# Side-chain choices for a nanobody against PhoB

The starting design is a 116-residue nanobody modelled against helices and neighbouring loops of PhoB, the phosphate regulon transcriptional regulatory protein from Thermotogae.

Target sequence: MYTILIVEDDKDIREILKTYLKIENFEIVEAESLTSLRNILHQEKNIDILLLDLMLPDGNAVDEIPKIRSSNKDLGIIIISALNADREIILGIESGADDYITKPFNPREVTARVRALLKRIKKEENDKLVFGSLEIYHDSYTVIYKNEPIELTAKEFEILSLLSRNPDKIFSRDQIIDEIWFGDEYITDRVIDVHISMLRSKIGKEWIKTIRNIGYKFNKNAEAMFVPNKEEDNNE

Starting nanobody: EVQLVESGGGLVQPGRSLTLSCAASGFTFKIYQMGWYRQAPGKQRELVAAIQGRGTQYADSVKGRFTISRDNAKNSIYLQMNSLRPEDTALYYCAANDFLRDIIYWGQGTQVTVSS

This is the structural model for those sequences.
């Protein structure tokens, strides 16, 4: 469930936004001032989207946006404001907002833009995955393991990317062929097994589990293994 | 039942002023976007002004001359029309936007005629 923070001093506007966003099953947090906004963001709140009016009783929020963005890189910021001149809209976006909606607005448009922004943010988060010492950069086809770049072939990377994006899912060999070789009839299960073997030799066998008679699964907990205690140092 | 009743139209000379009123009932007034539209003979109905909370929007042709306002206690919106021109002649409609149901409720309209 995603949480939307509405920062707006006009009670009627807050009620409109809350009504339509709640229909979309968002959790709502409200603020009516810059001071309230700062307090809420300072607390450890899981806020996914900020809907921000620029003209608040304690100041213009446009100057706050760069500060919020620098501390909250993954926060979606949508301005909703009566300031409708091109200059104000451009300044809002240049300050770090993701979108700008002028009042009066269609509340269904606001909910649609919130969902679109969440989708983009979630996609960007999935473009880089970190599992302890293993970092996978899906956009650049780059793997770093224990601070060392790892050279993978394109197919090895595509298998790792597929498995690591879905760590709870077991992929059959046929599913891997369908996803990566587009169902090529000449690709056999043995080709999959060879690629898995090569991948294991490069990043360690603990990262990919074989599920007997079913397929392969990414082990997100590969580095969470208990290390046995050493025997006594002075043992004679 | 949703009802919108406009009043205040009439015949007026160019350059003069007129105030339109719209009384609303049958819905939760404060959460609806309210507005004024107008339709001249042979033309499509066009937005003149809209209000939502304190936020307002105006057609370019009326900016600086017309002012929309609302009174939540009276469930009413108003359109102050200054410096009226012959091209402002139209039937003026009060509207309430129900974005949840994708419905616009319309009043019956009030005629504004600007003529010498």
């Amino acid at each position: 469930m995603y949480t939307i923070l509405i920062v707006e001093d006009d009670k009627d506007i807050r009620e409109i936004l809350k009504t339509y966003l709640k229909i979309e099953n968002f959790e709502i947090v409200e603020a009516e001032s810059l001071t309230s906004l700062r307090n809420i963001l300072h607390q450890e709140k899981n806020i996914d989207i900020l809907l921000l009016d620029l003209m608040l009783p304690d100041g213009n929020a446009v100057d706050e946006i760069p500060k919020i963005r620098s501390s909250n890189k993954d926060l979606g910021i949508i301005i909703i404001s009566a300031l409708n001149a091109d200059r104000e809209i451009i300044l809002g976006i240049e300050s770090g907002a993701d979108d700008y909606i002028t009042k009066p607005f269609n509340p269904r448009e606001v909910t649609a833009r919130v969902r679109a922004l969440l989708k983009r943010i979630k996609k960007e988060e999935n473009d880089k995955l970190v599992f302890g010492s293993l970092e996978i950069y899906h956009d650049s086809y780059t793997v770093i393991y224990k601070n060392e770049p790892i050279e993978l072939t394109a197919k090895e990377f595509e298998i790792l990317s597929l498995l690591s994006r879905n760590p709870d899912k077991i992929f059959s060999r046929d599913q891997i062929i369908d996803e990566i070789w587009f169902g090529d009839e000449y690709i056999t299960d043995r080709v999959i097994d060879v690629h898995i073997s090569m991948l294991r030799s490069k990043i360690g066998k603990e990262w990919i589990k074989t599920i007997r008679n079913i397929g392969y699964k990414f082990n997100k907990n590969a580095e969470a293994m208990f290390v046995p205690n050493k025997e006594e140092d002075n043992n004679e | 039942e949703v009802q919108l009743v406009e009043s205040g139209g009439g015949l007026v000379q160019p350059g003069r002023s007129l105030t339109l009123s719209c009384a609303a009932s049958g819905f939760t007034f404060k959460i609806y976007q309210m507005g004024w539209y107008r339709q001249a003979p042979g033309k499509q109905r066009e937005l003149v002004a809209a209000i939502q909370g304190r936020g307002t929007q105006y057609a370019d042709s009326v900016k600086g001359r017309f002012t929309i306002s609302r009174d939540n206690a009276k469930n009413s919106i108003y359109l102050q029309m200054n410096s009226l021109r012959p091209e402002d002649t139209a039937l003026y409609y009060c509207a309430a936007n129900d974005f949840l149901r994708d419905i616009i409720y319309w009043g019956q309209g009030t005629q504004v005629t600007v003529s010498s």

Numbering is sequential along each chain, without an antibody scheme. In the binder's CDR2, Q52 lies against target I13, I16, P104 and F105, while R54 forms salt bridges with target D9 and D10. In CDR3, F99 and L100 cover a patch around target Y20. All structures and binding effects here come from computation, and none has been measured.

## Candidate 1

Q: What do K30S in CDR1 and A50M in CDR2 do to the starting design?

A: Together they are expected to enhance affinity, and both are kept. Binder K30 sits near the like-charged target K11, whereas serine is neutral and only grazes target D12 and I16. Methionine rests against target P104, which alanine hardly reaches, and binder Q33 gains a hydrogen bond to the target F105 backbone. Less repulsion, fuller packing or both could be responsible.

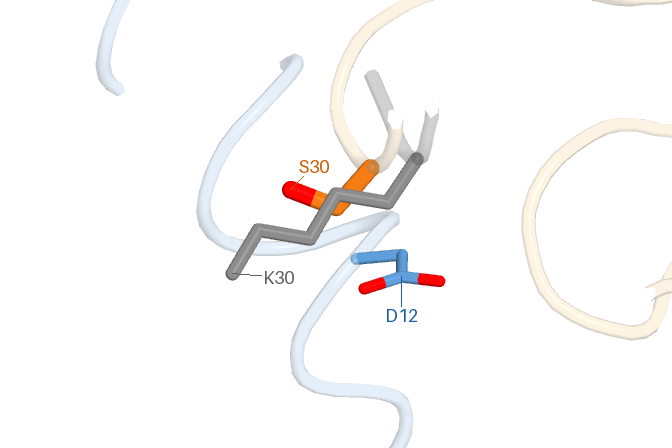
K30S near target D12, with the old side chain gray, the new one orange and target residues blue. These views use one predicted model apiece and draw its polar contacts as dashes; some don't hold up in repeat predictions, and the text doesn't count them.

## Candidate 2

Q: How do S30Y in CDR1 and Q52A in CDR2 affect the best design so far?

A: Predicted affinity falls sharply, and the model cannot place the binder reliably. Alanine cannot reproduce glutamine's reach across target I13, I16, P104 and F105, or its hydrogen bond to the F105 backbone. Tyrosine may also crowd target D12 and I16, so either mutation could be at fault.

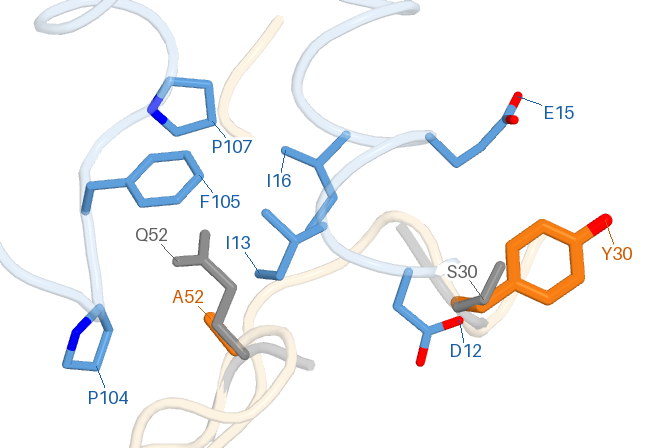
Q52A and S30Y laid onto the earlier pose, near target D12, I13, I16 and F105.

## Candidate 3

Q: What follows from G53N and T56I, both in CDR2?

A: This candidate is expected to be a much weaker binder. It has no dependable pose, leaving only the old contacts as clues. Binder G53 lies just off target D10, D12 and I13, and T56 skims target P104. There may be no room for a side chain at 53, though T56I could also contribute.

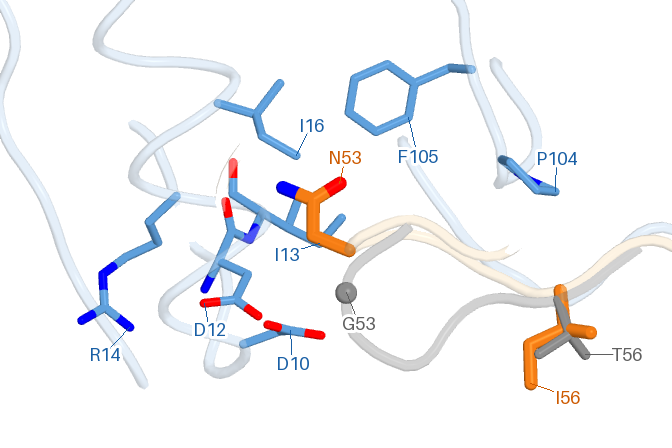
G53N and T56I laid onto the earlier pose, near target D10, D12, I13 and P104.

## Candidate 4

Q: Where does the CDR2 pair Q52L and G55S rank?

A: It comes out behind in the prediction. Leucine still meets target I16, P104 and F105, but loses I13 and the hydrogen bond to the F105 backbone. Binder Q33 loses its bond to that backbone too. Serine adds contact with target K103, so the likelier cost is replacing glutamine's amide with a side chain that cannot hydrogen-bond.

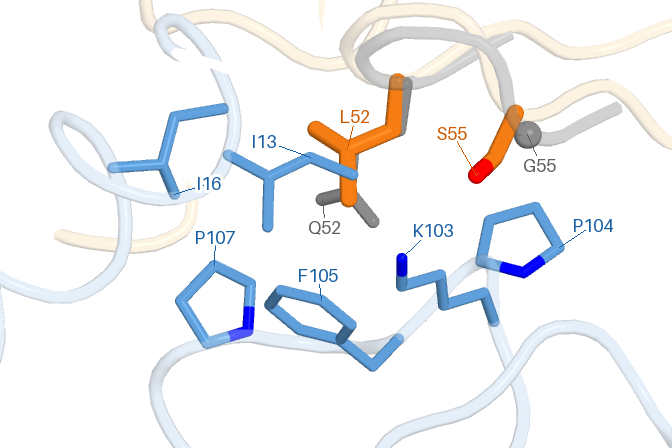
Q52L and G55S with target I13, I16, K103, P104 and F105.

## Candidate 5

Q: What happens with G53M in CDR2 and L100I in CDR3?

A: The pair is predicted to weaken binding greatly, and no trustworthy pose emerges. Methionine adds bulk where glycine sits close to target D10, D12 and I13, again suggesting limited space. Isoleucine branches nearer the backbone than leucine and might disturb the fit against target Y20 and I23. The effects cannot be separated.

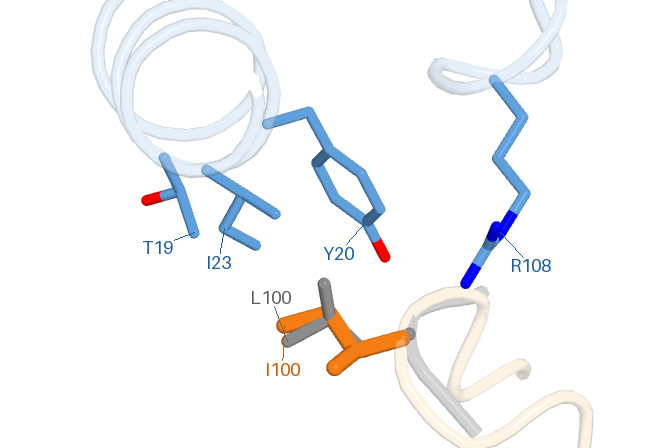
L100I laid onto the earlier pose, near target T19, Y20, I23 and R108.

## Candidate 6

Q: What does F99E in CDR3 do alone?

A: It is expected to reduce affinity severely. Phenylalanine nestles against target Y20, N106 and P107, while the glutamate variant has no well-defined placement. The tyrosine and proline rings offer a largely nonpolar surface, which probably suits an aromatic partner far better than a carboxylate that must shed water.

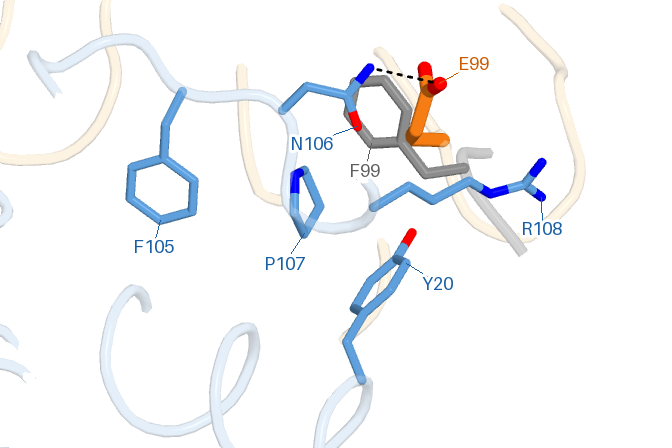
F99E with target Y20, N106, P107 and R108.

## Candidate 7

Q: How does I31L in CDR1 compare with the best design so far?

A: Predicted affinity rises, and L31 is carried forward. Both isomers lie against target E15 and I16, so the contacts do not explain the gain. Leucine's different branching may simply fit this helix surface more comfortably.

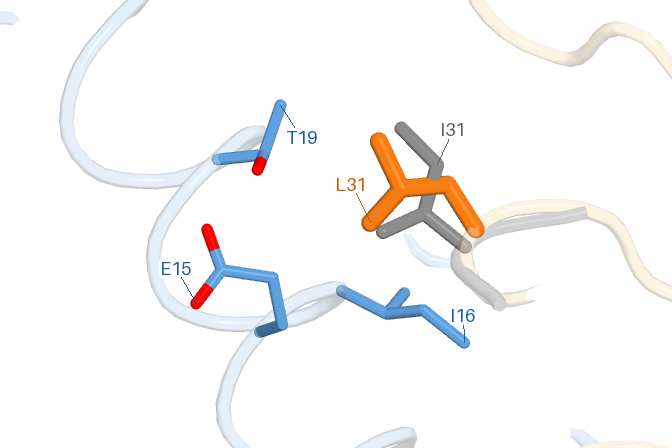
I31L beside target E15, I16 and T19.

## Candidate 8

Q: What is the effect of R54S in CDR2 with F99I in CDR3?

A: The candidate comes out far behind in the prediction. Serine hydrogen-bonds to target D10 and retains the backbone bond there, but arginine's salt bridges to target D9 and D10 disappear. Isoleucine keeps target Y20 and P107 and trades N106 for R108, to which its backbone also bonds. Losing the positive charge, the aromatic ring or both plausibly outweighs the new contacts.

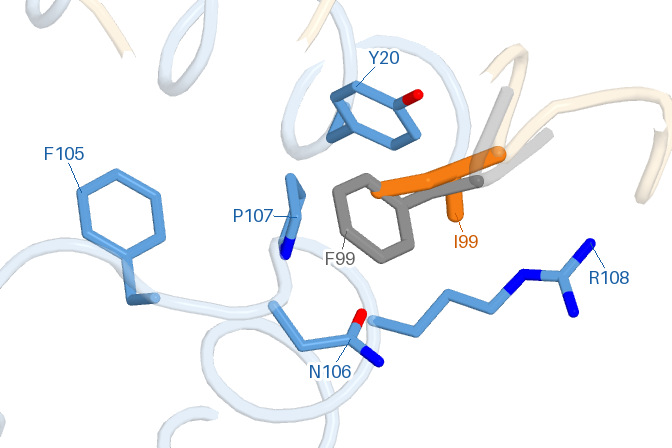
F99I among target Y20, N106, P107 and R108.

## Candidate 9

Q: How does the binder fare with G55Y in CDR2 and L100D in CDR3?

A: Predicted affinity is about unchanged, and neither mutation is kept. Where glycine only brushes target P104, tyrosine reaches target D10, I13, A82 and K103, hydrogen-bonding to the last. Aspartate preserves leucine's contact and backbone hydrogen bond with target Y20 but loses I23. A gain may offset a loss, or both changes may matter little.

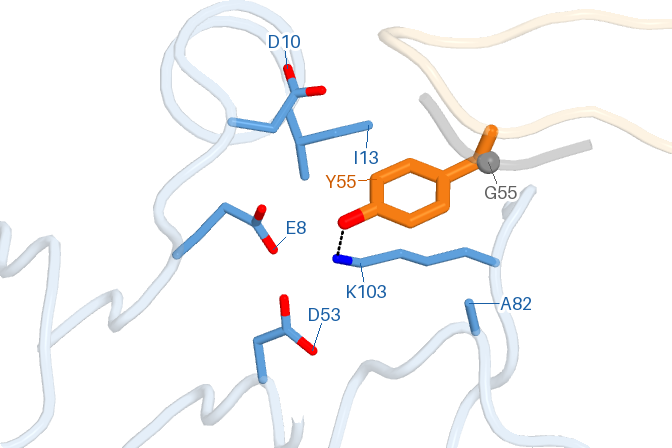
G55Y with target D10, I13, A82 and K103.

## Candidate 10

Q: What about the single CDR1 mutation L31E?

A: It is predicted to weaken binding substantially. Leucine's packing against target E15 and I16 dwindles to a glancing contact with I16. Binder S30 settles against target D12, but binder R54 loses its packing with target D10. Glutamate is probably repelled by target E15 and poorly matched to the nonpolar I16.

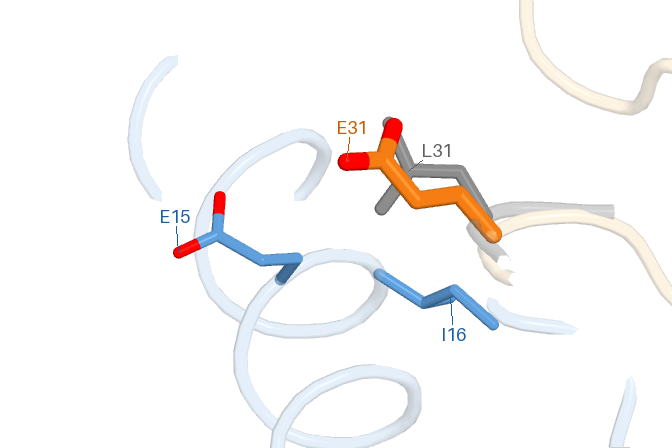
L31E near target E15 and I16, with the old binder laid onto the new pose.

## Candidate 11

Q: What results from combining G55S and T56L in CDR2?

A: This candidate is expected to be a stronger binder and becomes the best design so far. Serine rests against target K103, a contact glycine lacks. Position 56 stays peripheral: threonine skirts target K103 and P104, and leucine only P104. The serine contact is a plausible cause, though T56L may share the credit. The result also supports Q52L as the liability in candidate 4.

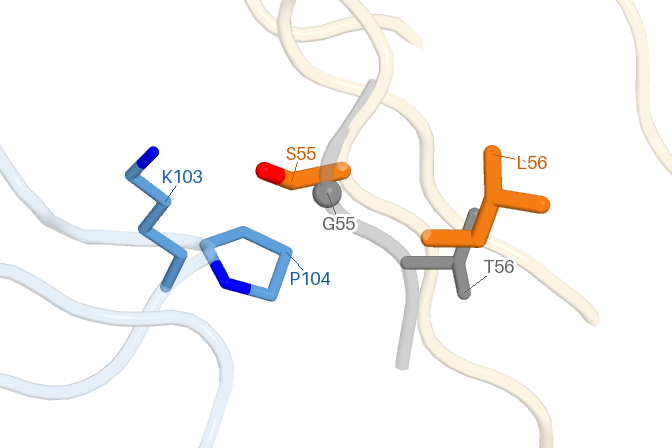
G55S and T56L beside target K103 and P104.

## Candidate 12

Q: How do R54A in CDR2 and D98M in CDR3 change the prediction?

A: They are expected to reduce affinity greatly, and the binder's placement becomes uncertain. Alanine cannot supply arginine's salt bridge to target D9 or match its packing along target D10. Binder D98 has no consistent target contact, which points toward R54A, although D98M could alter the shape of CDR3.

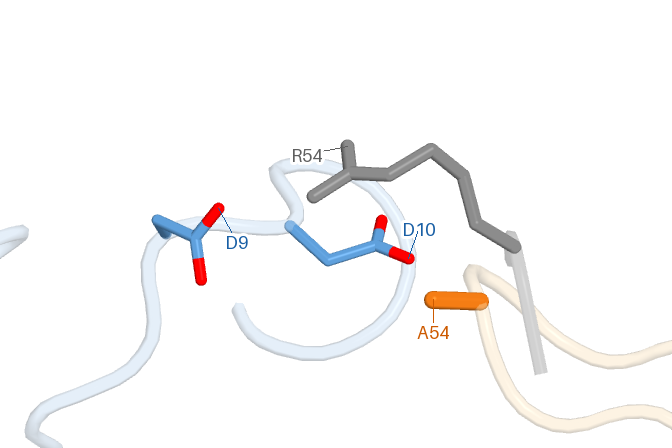
R54A laid onto the earlier pose, near target D9 and D10.

## Candidate 13

Q: What comes of the adjacent CDR3 mutations D98E and F99M?

A: Predicted affinity falls steeply. Methionine retains target Y20 and P107 and adds a backbone hydrogen bond to Y20, but gives up phenylalanine's contacts with target N106 and R108. Glutamate scarcely reaches target Y20. A flexible chain seems a poor substitute for the flat ring, consistent with the other replacements at 99, though D98E is not tested alone.

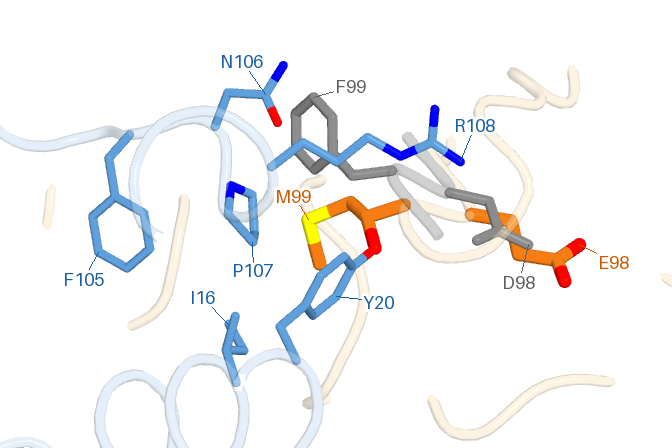
F99M and D98E with target Y20, N106, P107 and R108.

## Candidate 14

Q: Where does R54K in CDR2 leave the design?

A: It comes out roughly level in the prediction, and arginine stays. Lysine keeps the backbone hydrogen bond to target D10 but lacks the packing there and the salt bridge to target D9. Positive charge near this acidic loop may therefore matter more than a particular salt bridge, which also fits the serine and alanine results.

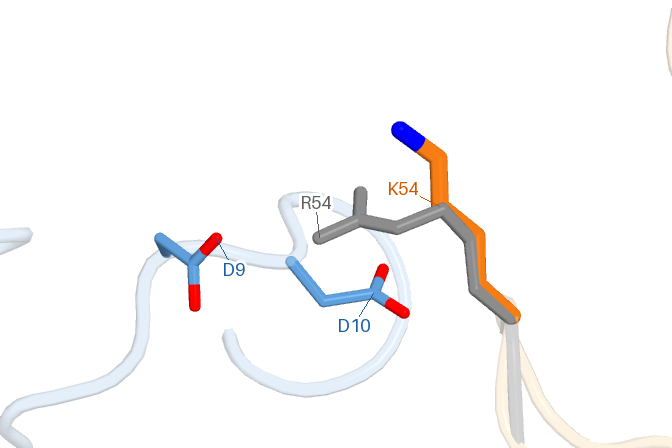
R54K beside target D9 and D10.

## What PhoB wants from a binder

The best design overall is candidate 11, carrying K30S, I31L, A50M, G55S and T56L. It is predicted to bind far more strongly than the start, with a confidently modelled interface.

Final sequence: EVQLVESGGGLVQPGRSLTLSCAASGFTFSLYQMGWYRQAPGKQRELVAMIQGRSLQYADSVKGRFTISRDNAKNSIYLQMNSLRPEDTALYYCAANDFLRDIIYWGQGTQVTVSS

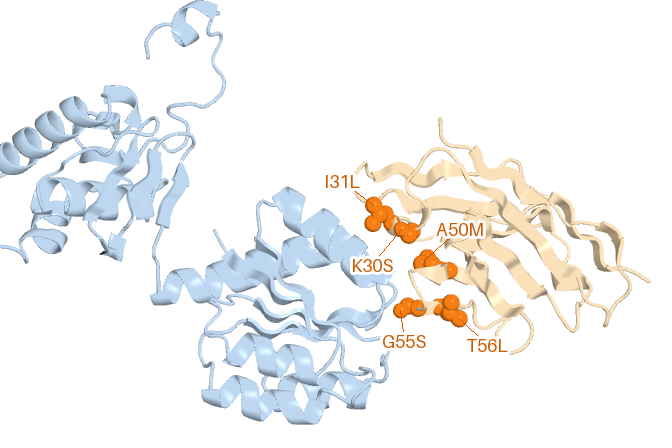
The final complex, with the target pale blue, the binder pale orange and side chains that differ from the start as orange spheres.

The predictions favor an aromatic ring at binder position 99, against target Y20 and P107, and leucine at 31, against target E15 and I16. Single mutations support both preferences. With less certainty, they favor a positive side chain at 54 facing target D9 and D10, a hydrogen-bonding glutamine at 52 for the target F105 backbone, and glycine at 53 between them.

Around this core, the favored design has serine at 30, methionine at 50 against target P104, serine at 55 against target K103 and leucine at 56, each introduced as part of a pair. Binder L100 covers target Y20 and I23, although aspartate is tolerated there alongside G55Y.

The predictions argue most directly against glutamate at binder positions 31 and 99. Paired mutations also suggest avoiding aliphatic replacements at 99, nonpolar ones at 52, added bulk at 53, loss of charge at 54 and a positive charge at 30 beside target K11.